Designing a nanobody against a Leucobacter glutaredoxin

Target, glutaredoxin from Leucobacter: MPTQQITIFTAGPSCIQCRLTEKLLSSLGFAYELRPADALSDELRAQAMALGAVIQAPLVLVRDASGELAQAWGGYRPDLIDVLAGERMLAA

Starting nanobody, numbered sequentially along its chain: QVQLQESGGGLVQPGGSLRLSCAASGLTFPPNVWGWFRQAPGKEREFVAMIDLIVGRTDYADSVKGRFTISRDNGKNTVYLQMDSLKPEDTAVYYCAAFQVPRGPFSPEVAEPSWGQGTQVTVSS

Here is the predicted structure of the unmutated complex.
């Protein structure tokens, strides 16, 4: 089964919420791509906002197996990460 | 809105120990994520330790694993950093950070972290 793709736009090593997000995802066994926050395109910003994301670091984007942006959020959201982990367990 | 005050810094010889404290005030509900960072002169601020009360995890920078321990005072809005086997490279201003992460999928706004003013730790022979 194709896997979800997670991308994190990070503000770098001084960003506490970015580090928390990366560590929790890693501890739960998620793979993710890191990109610098200044690489966020206007189009992708608008798509994230349309999904309800507050635009702040880290901006986390979740694409479904088809490659479509399915979820987006800003900041450290362990509640949303826990939901992703639970959905993965149920799908297994 | 959370106000943080670090304490416990000082001058210590290599191999010594210090215990830093970070007390939170200004709110009725305590922060649920806490961290310690440090900044040496001419260097960027670096992560030291974190306690995440939401998911029940701690994490440490590799440079301090096995020597530093983050903990929380049960029943108080205080976290600690126990620093053992101190080395000259641990010399820095240590900053506490804390914030209240919203719980549940209906809380889209993320609280901004609060930082303390810092406490100096100097490890010198």
């Amino acid at each position: 089964m194709p896997t979800q793709q997670i991308t994190i736009f990070t503000a770098g090593p001084s960003c506490i919420q970015c580090r928390l997000t990366e560590k929790l995802l890693s501890s739960l066994g998620f793979a993710y791509e890191l990109r610098p926050a200044d690489a966020l395109s206007d189009e992708l910003r608008a798509q994230a906002m349309a999904l309800g994301a507050v635009i702040q670091a880290p901006l986390v984007l979740v694409r479904d197996a088809s490659g479509e942006l399915a979820q987006a959020w800003g900041g450290y959201r362990p509640d949303l990460i826990d939901v992703l982990a639970g959905e993965r367990m149920l799908a297994a | 809105q959370v106000q943080l005050q670090e304490s416990g810094g000082g001058l210590v010889q290599p191999g010594g120990s210090l215990r830093l404290s970070c007390a939170a005030s200004g709110l009725t509900f305590p922060p649920n994520v806490w961290g310690w960072f440090r900044q040496a002169p001419g260097k960027e601020r670096e992560f030291v330790a974190m306690i995440d009360l939401i998911v029940g995890r701690t994490d440490y920078a590799d440079s301090v694993k096995g020597r530093f321990t983050i903990s929380r005072d049960n029943g108080k809005n205080t976290v600690y950093l126990q620093m053992d086997s101190l080395k000259p490279e641990d010399t820095a201003v240590y900053y506490c950070a804390a914030f209240q992460v919203p719980r549940g999928p209906f809380s889209p706004e993320v609280a901004e972290p609060s930082w303390g003013q810092g406490t100096q730790v100097t490890v010198s022979s």

All structures and effects on binding here are a model's predictions, not measurements.

1. The first variant puts proline in place of the binder's Val110, a CDR3 residue resting against the target's Gly75. The modelled interface is about as good as before. The variant has no reliable pose, so the proline's contacts are unknown, and the starting design stays.

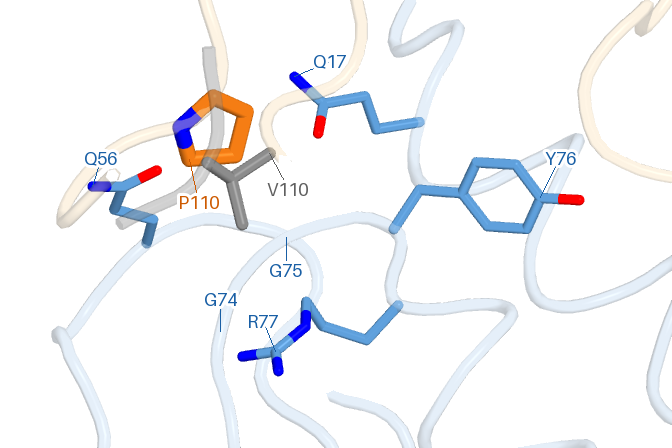
Proline in place of Val110 near the target's Gln17, Gly75 and Tyr76, with the old side chain gray, the new one orange and target residues blue. Dashes in these pictures mark polar contacts in a single prediction; some don't hold up in repeat predictions, and the text doesn't count them.

2. In CDR3, proline goes in place of Gly104, whose backbone hydrogen-bonds to the target's Arg77 and Asp79, and serine in place of Ala111, which grazes the target's Gln17. Predicted binding hardly changes, and neither is kept. The pose shifts, Pro104 finds no lasting contact, and the binder's Val101 leaves the target's Tyr76, so these contacts seem dispensable here.

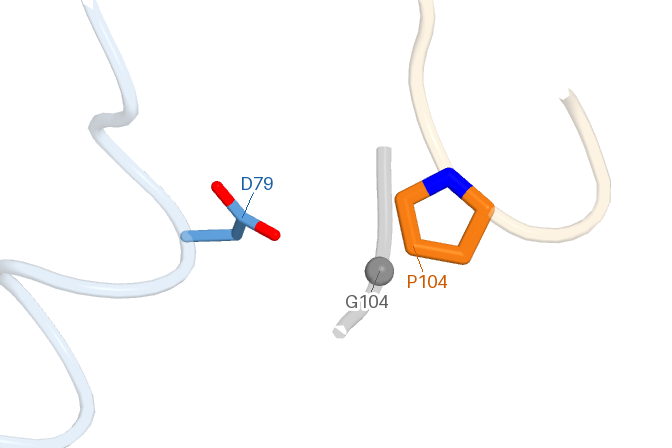
Proline in place of Gly104, with the target's Asp79.

3. Serine goes in place of Asp52, a CDR2 residue that hydrogen-bonds to and lies against the target's Tyr76, and asparagine in place of Gly104. The modelled interaction gets weaker, and no dependable pose emerges. Serine may be a poor substitute for the carboxylate, though either replacement could be responsible.

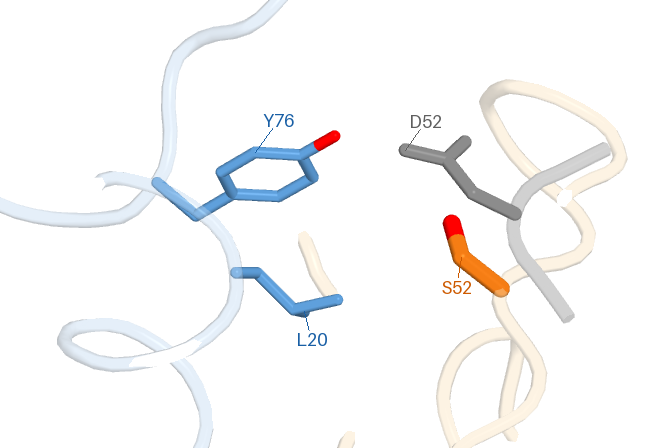
Serine in place of Asp52, with the target's Leu20 and Tyr76.

4. This variant has glycine in place of Arg57, which brushes the target's Leu24, Ser27 and Leu28 from CDR2, and histidine in place of Gly104. It is neither a better nor a poorer predicted binder and is set aside. Its pose is uncertain, but the arginine may have been contributing little.

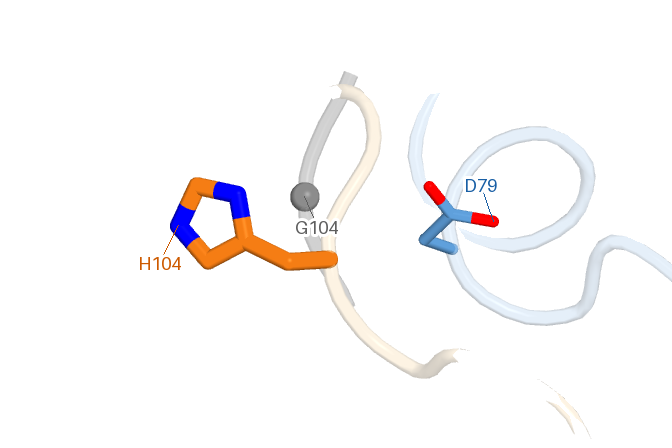
Histidine in place of Gly104, with the target's Asp79.

5. Lysine goes in place of Asp59, which forms salt bridges from CDR2 to the target's Arg19 and Lys23, and tyrosine in place of Gly104. The modelled interface deteriorates. No trustworthy pose results; repulsion between the lysine and those positive residues is plausible, although the tyrosine may share the blame.

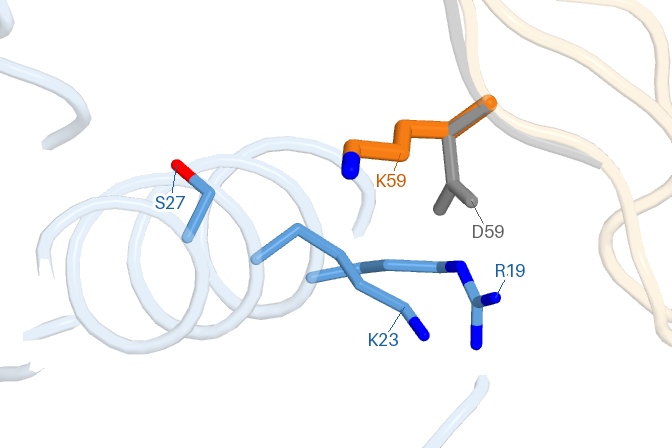
Lysine in place of Asp59, laid onto the earlier design's pose, with the target's Arg19, Lys23 and Ser27.

6. The only replacement is isoleucine in place of Arg57, with its glancing contacts on the target's helix. The variant is predicted to bind more tightly and becomes the best design so far. Ile57 packs against the target's Leu20, Lys23 and Leu24, a largely hydrocarbon patch that probably suits a compact nonpolar side chain better than a charged one. The binder's Arg103 takes over from its Ile54 against the target's Pro78. The gain comes even though Asp59 loses its salt bridge to the target's Lys23 and Pro113 leaves the target's Ile16.

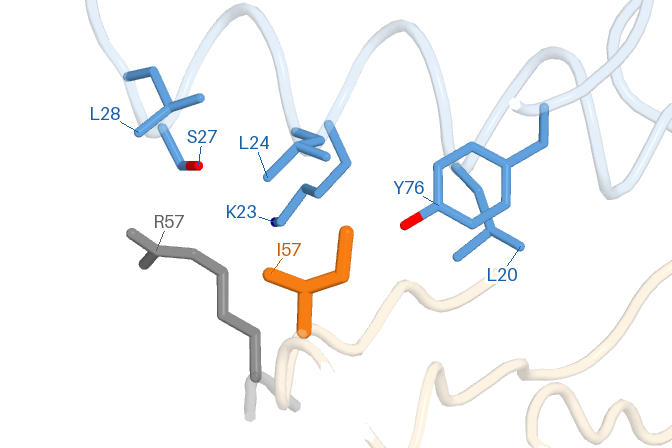
Isoleucine in place of Arg57, with the target's Leu20, Lys23 and Leu24.

7. In CDR3, serine goes in place of Gly104, now hydrogen-bonded only to the target's Asp79, and alanine in place of Pro108, which has no regular partner. The modelled interaction stays level, and neither is carried forward. Ser104 just reaches the target's Arg77 and Ala108 makes no stable contact, suggesting that little rests on either position.

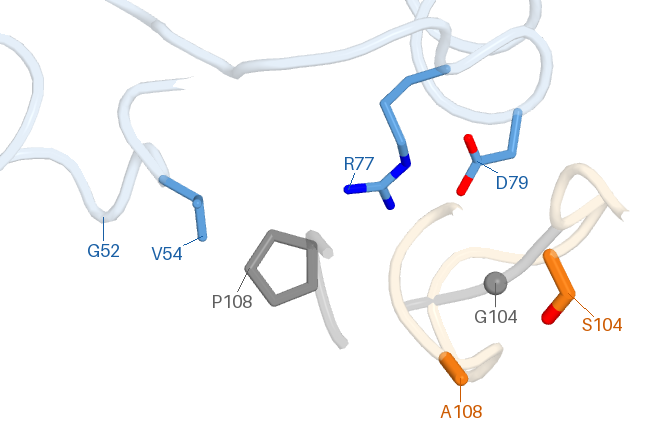
Serine in place of Gly104 and alanine in place of Pro108, with the target's Val54, Arg77 and Asp79.

8. Next come arginine in place of Pro108 and threonine in place of Val110, which now sits against the target's Gln17. Predicted binding is much the same, so both are dropped. Arg108 hydrogen-bonds to the backbone of the target's Gly52 and Thr110 to its Gln17, while the binder's Arg103 leaves the target's Pro78. New hydrogen bonds may gain little when they merely replace bonds to water.

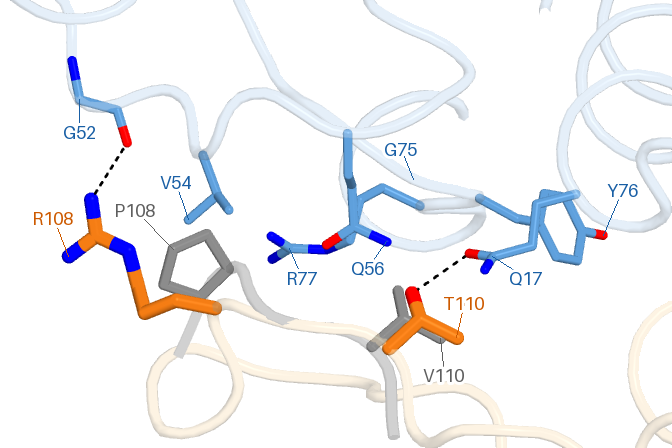
Threonine in place of Val110 and arginine in place of Pro108, with the target's Gln17, Gly52 and Gln56.

9. Threonine goes in place of CDR2's Val55, which skims the target's Leu24, Tyr76 and Pro78, and leucine in place of CDR3's Pro102, which skims its Arg77 and Asp79. The modelled interface holds steady, and the pair is not kept. Thr55 grazes only Tyr76 and Leu102 has no lasting contact, so both positions look peripheral.

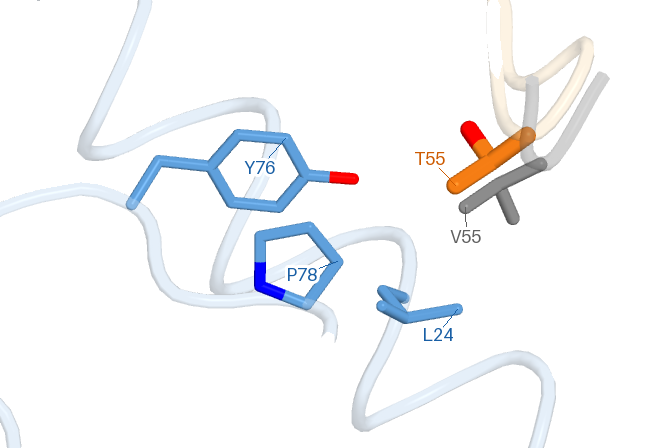
Threonine in place of Val55, with the target's Leu24, Tyr76 and Pro78.

10. Arginine goes in place of Asp59, the salt-bridge partner of the target's Arg19. The result is a far poorer predicted binder, without a reliable pose. This lone replacement echoes the lysine in variant 5: a positive charge facing Arg19 and Lys23 probably turns attraction into repulsion.

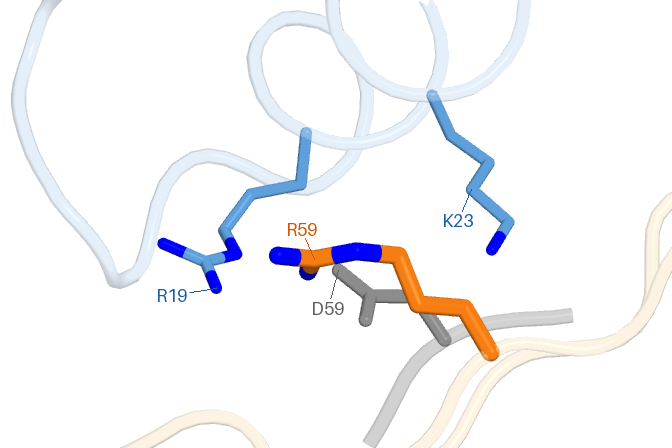
Arginine in place of Asp59, with the target's Arg19 and Lys23.

11. Tyrosine goes in place of Ile57, which lies on the target's Leu20, Lys23 and Leu24, and valine in place of CDR3's Pro105, which grazes its Asp79. The variant is predicted to bind more weakly, and its pose is unresolved. The ring may be too large for this patch, or CDR3 may miss the proline's rigidity.

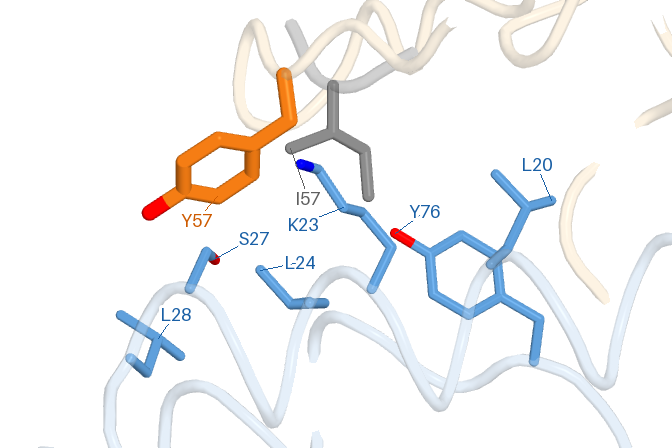
Tyrosine in place of Ile57, with the target's Leu20, Lys23 and Leu24.

12. This variant has tryptophan in place of Met50, a CDR2 residue against the target's Ile16, Arg19 and Leu20, and glutamine in place of Gly104. The modelled interaction weakens, leaving no dependable pose. Since position 104 has tolerated several side chains, crowding by the tryptophan is the likelier cause, though unproven.

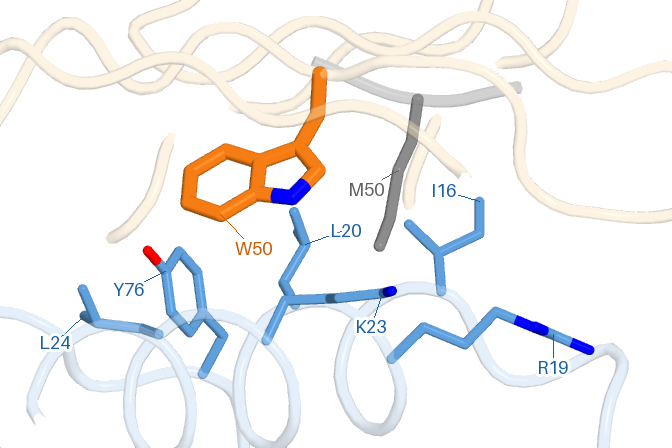
Tryptophan in place of Met50, with the target's Ile16, Arg19 and Leu20.

13. In CDR3, serine goes in place of Arg103, which leans on the target's Pro78, and glycine in place of Glu109, which leans on its Val54. Predicted binding is essentially unchanged, and neither is retained. Ser103 only brushes the target's Asp79 and Gly109 has no regular partner, so the two long side chains apparently add little.

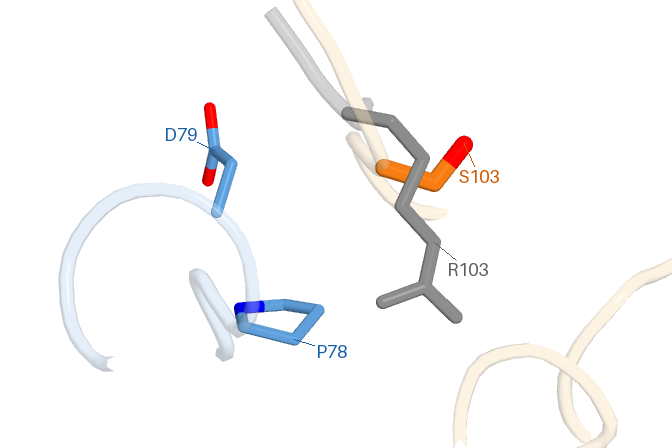
Serine in place of Arg103, with the target's Pro78 and Asp79.

14. Lysine goes in place of Asp52, the hydrogen-bond partner of the target's Tyr76. In CDR3, isoleucine goes in place of both Val101, which touches the target's Tyr76 and Pro78, and Val110, which touches its Gln17. The modelled interface deteriorates sharply, with no credible pose. Lysine cannot accept a hydrogen bond and is the chief suspect, but the larger isoleucines could contribute.

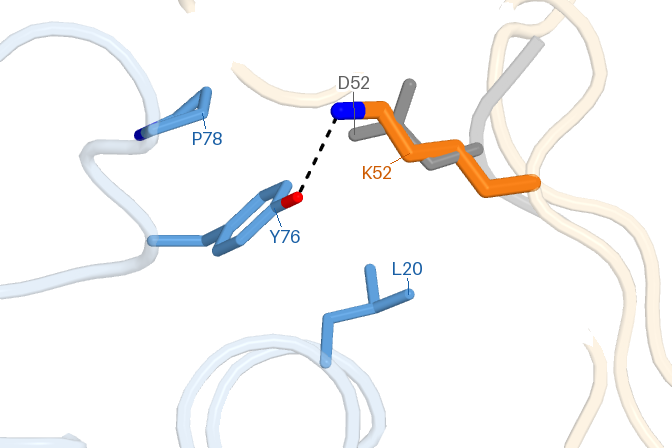
Lysine in place of Asp52, with the target's Leu20, Tyr76 and Pro78.

15. Alanine goes in place of Met50, which contacts the target's Ile16, Arg19 and Leu20, and proline in place of Glu109, beside its Val54. The modelled interaction gets much stronger, making this the best design so far. Ala50 touches only Leu20, Pro109 stays on Val54, and the binder's Thr58 gains a backbone hydrogen bond to the target's Lys23. A smaller residue may let the helix settle closer, and proline may stiffen CDR3; their shares cannot be separated.

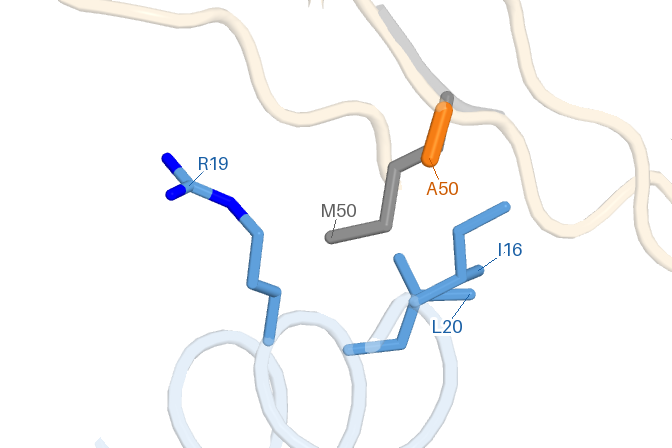
Alanine in place of Met50, with the target's Ile16, Arg19 and Leu20.

16. Valine alone goes in place of Asp52, still hydrogen-bonded to the target's Tyr76. The variant is predicted to bind far more weakly and has no reliable pose. Serine, lysine and valine here have all accompanied losses, suggesting that Tyr76 needs a well-placed hydrogen-bond acceptor.

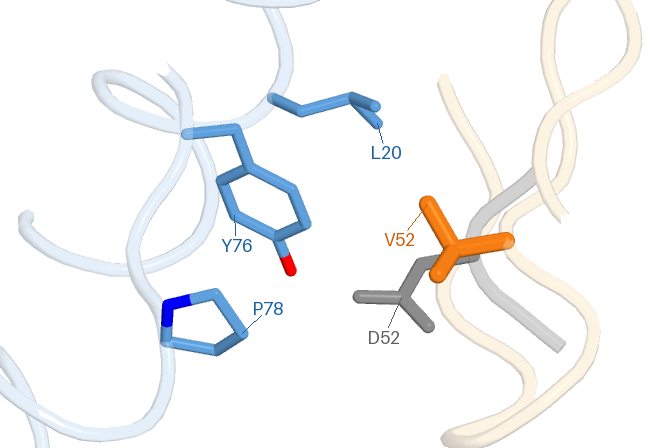
Valine in place of Asp52, with the target's Leu20, Tyr76 and Pro78.

17. Serine goes in place of Phe29 in CDR1 and alanine in place of Ser107 in CDR3, neither of which has a steady target contact at this stage. The modelled interface improves, and both join the best design so far. Ser29 remains without a partner, Ala107 grazes the target's Val54 and Arg77, and the binder's Pro102 leaves that arginine. These contacts do not explain the gain.

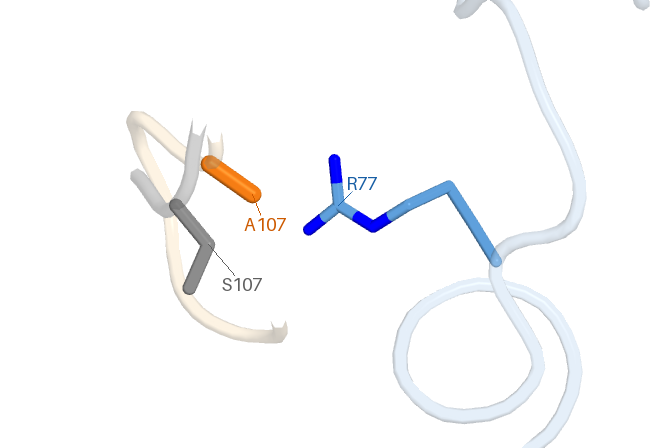
Alanine in place of Ser107, with the target's Arg77.

18. Aspartate goes in place of CDR1's Asn32 and arginine in place of CDR2's Gly56, both without lasting contacts. Proline goes in place of Val110, which touches the target's Gln17 and makes a backbone hydrogen bond to its Gln56. This is a better predicted binder, and all three are carried forward. Asp32 and Arg56 find no partners, while Pro110 keeps the valine's contacts and adds the target's Tyr76. The binder's Phe47 shifts from the target's Ile16 to its Ser14, and Val101 replaces Val55 against the target's Pro78, though Thr58 loses its hydrogen bond. Proline brought no gain in variant 1, so any benefit from it probably depends on the other changes.

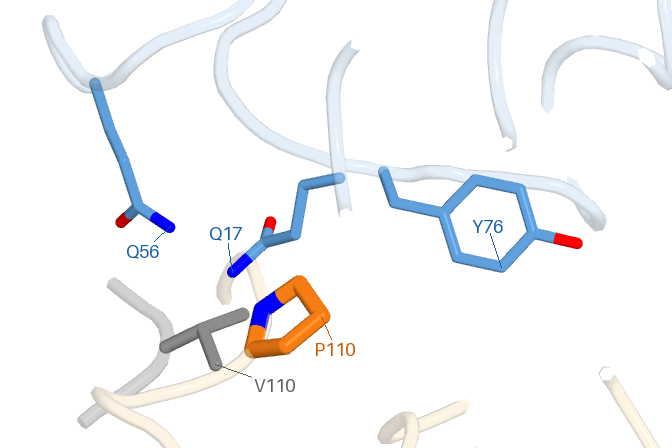
Proline in place of Val110, with the target's Gln17, Gln56 and Tyr76.

19. Two earlier residues return: methionine in place of Ala50, now against the target's Ile16 and Leu20, and valine in place of Pro110, against its Gln17, Gln56 and Tyr76. The modelled interaction gets much weaker. Met50 touches the target's Arg19 and Leu20, and Val110 loses Tyr76. The binder's Val33 also leaves Tyr76 and its Ile57 leaves Leu20, while Asp59 regains the salt bridge to the target's Lys23. Methionine's bulk may disturb the surrounding fit, but the two replacements are not tested apart.

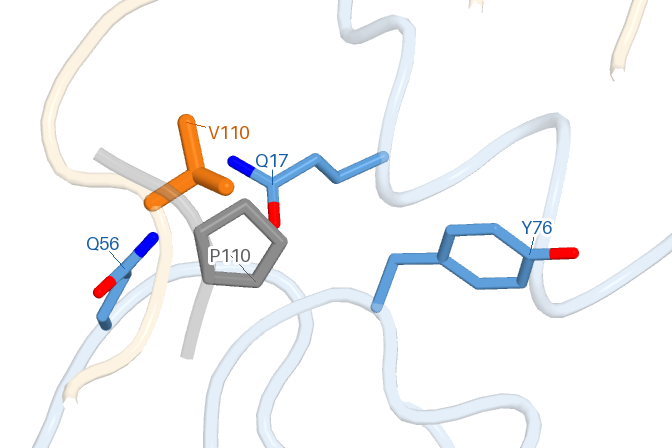
Valine in place of Pro110, with the target's Gln17, Gln56 and Tyr76.

The best design overall is variant 18, a far better predicted binder than the start, with a confidently modelled interface. It carries Ser29, Asp32, Ala50, Arg56, Ile57, Ala107, Pro109 and Pro110.

Final sequence: QVQLQESGGGLVQPGGSLRLSCAASGLTSPPDVWGWFRQAPGKEREFVAAIDLIVRITDYADSVKGRFTISRDNGKNTVYLQMDSLKPEDTAVYYCAAFQVPRGPFAPPPAEPSWGQGTQVTVSS

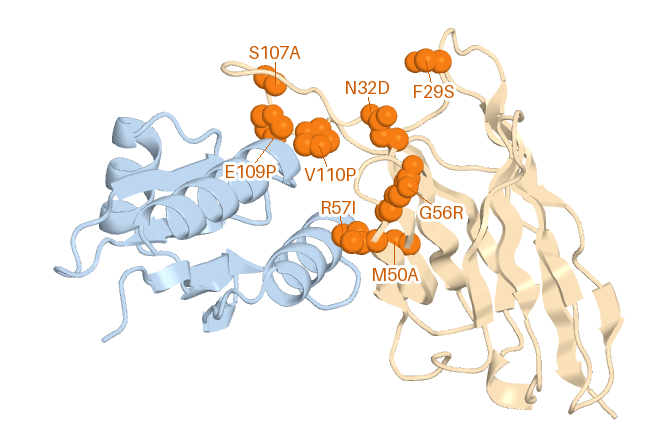
The final complex, with the target pale blue, the binder pale orange and side chains that differ from the start as orange spheres.

The predictions favor a binder that covers the target's helix from Ile16 to Leu24 and the neighboring Tyr76. The clearest requirements are the binder's Asp52, hydrogen-bonded to Tyr76, its Asp59, paired with the target's Arg19, and a compact hydrophobic residue such as Ile57 on the target's Leu20, Lys23 and Leu24. The binder's Val33, Phe37, Phe47 and Phe99 supply further packing but were never varied.

With less certainty, because they arrived with other replacements, the predictions favor a small residue at binder position 50 and prolines at 109 and 110, lying against the target's Val54, Gln56, Gln17 and Tyr76. Binder positions 102 to 104 and 108 appear tolerant and offer little gain. The things to avoid are a positive charge at 59, loss of the aspartate at 52, and probably bulky side chains at 50 and 57.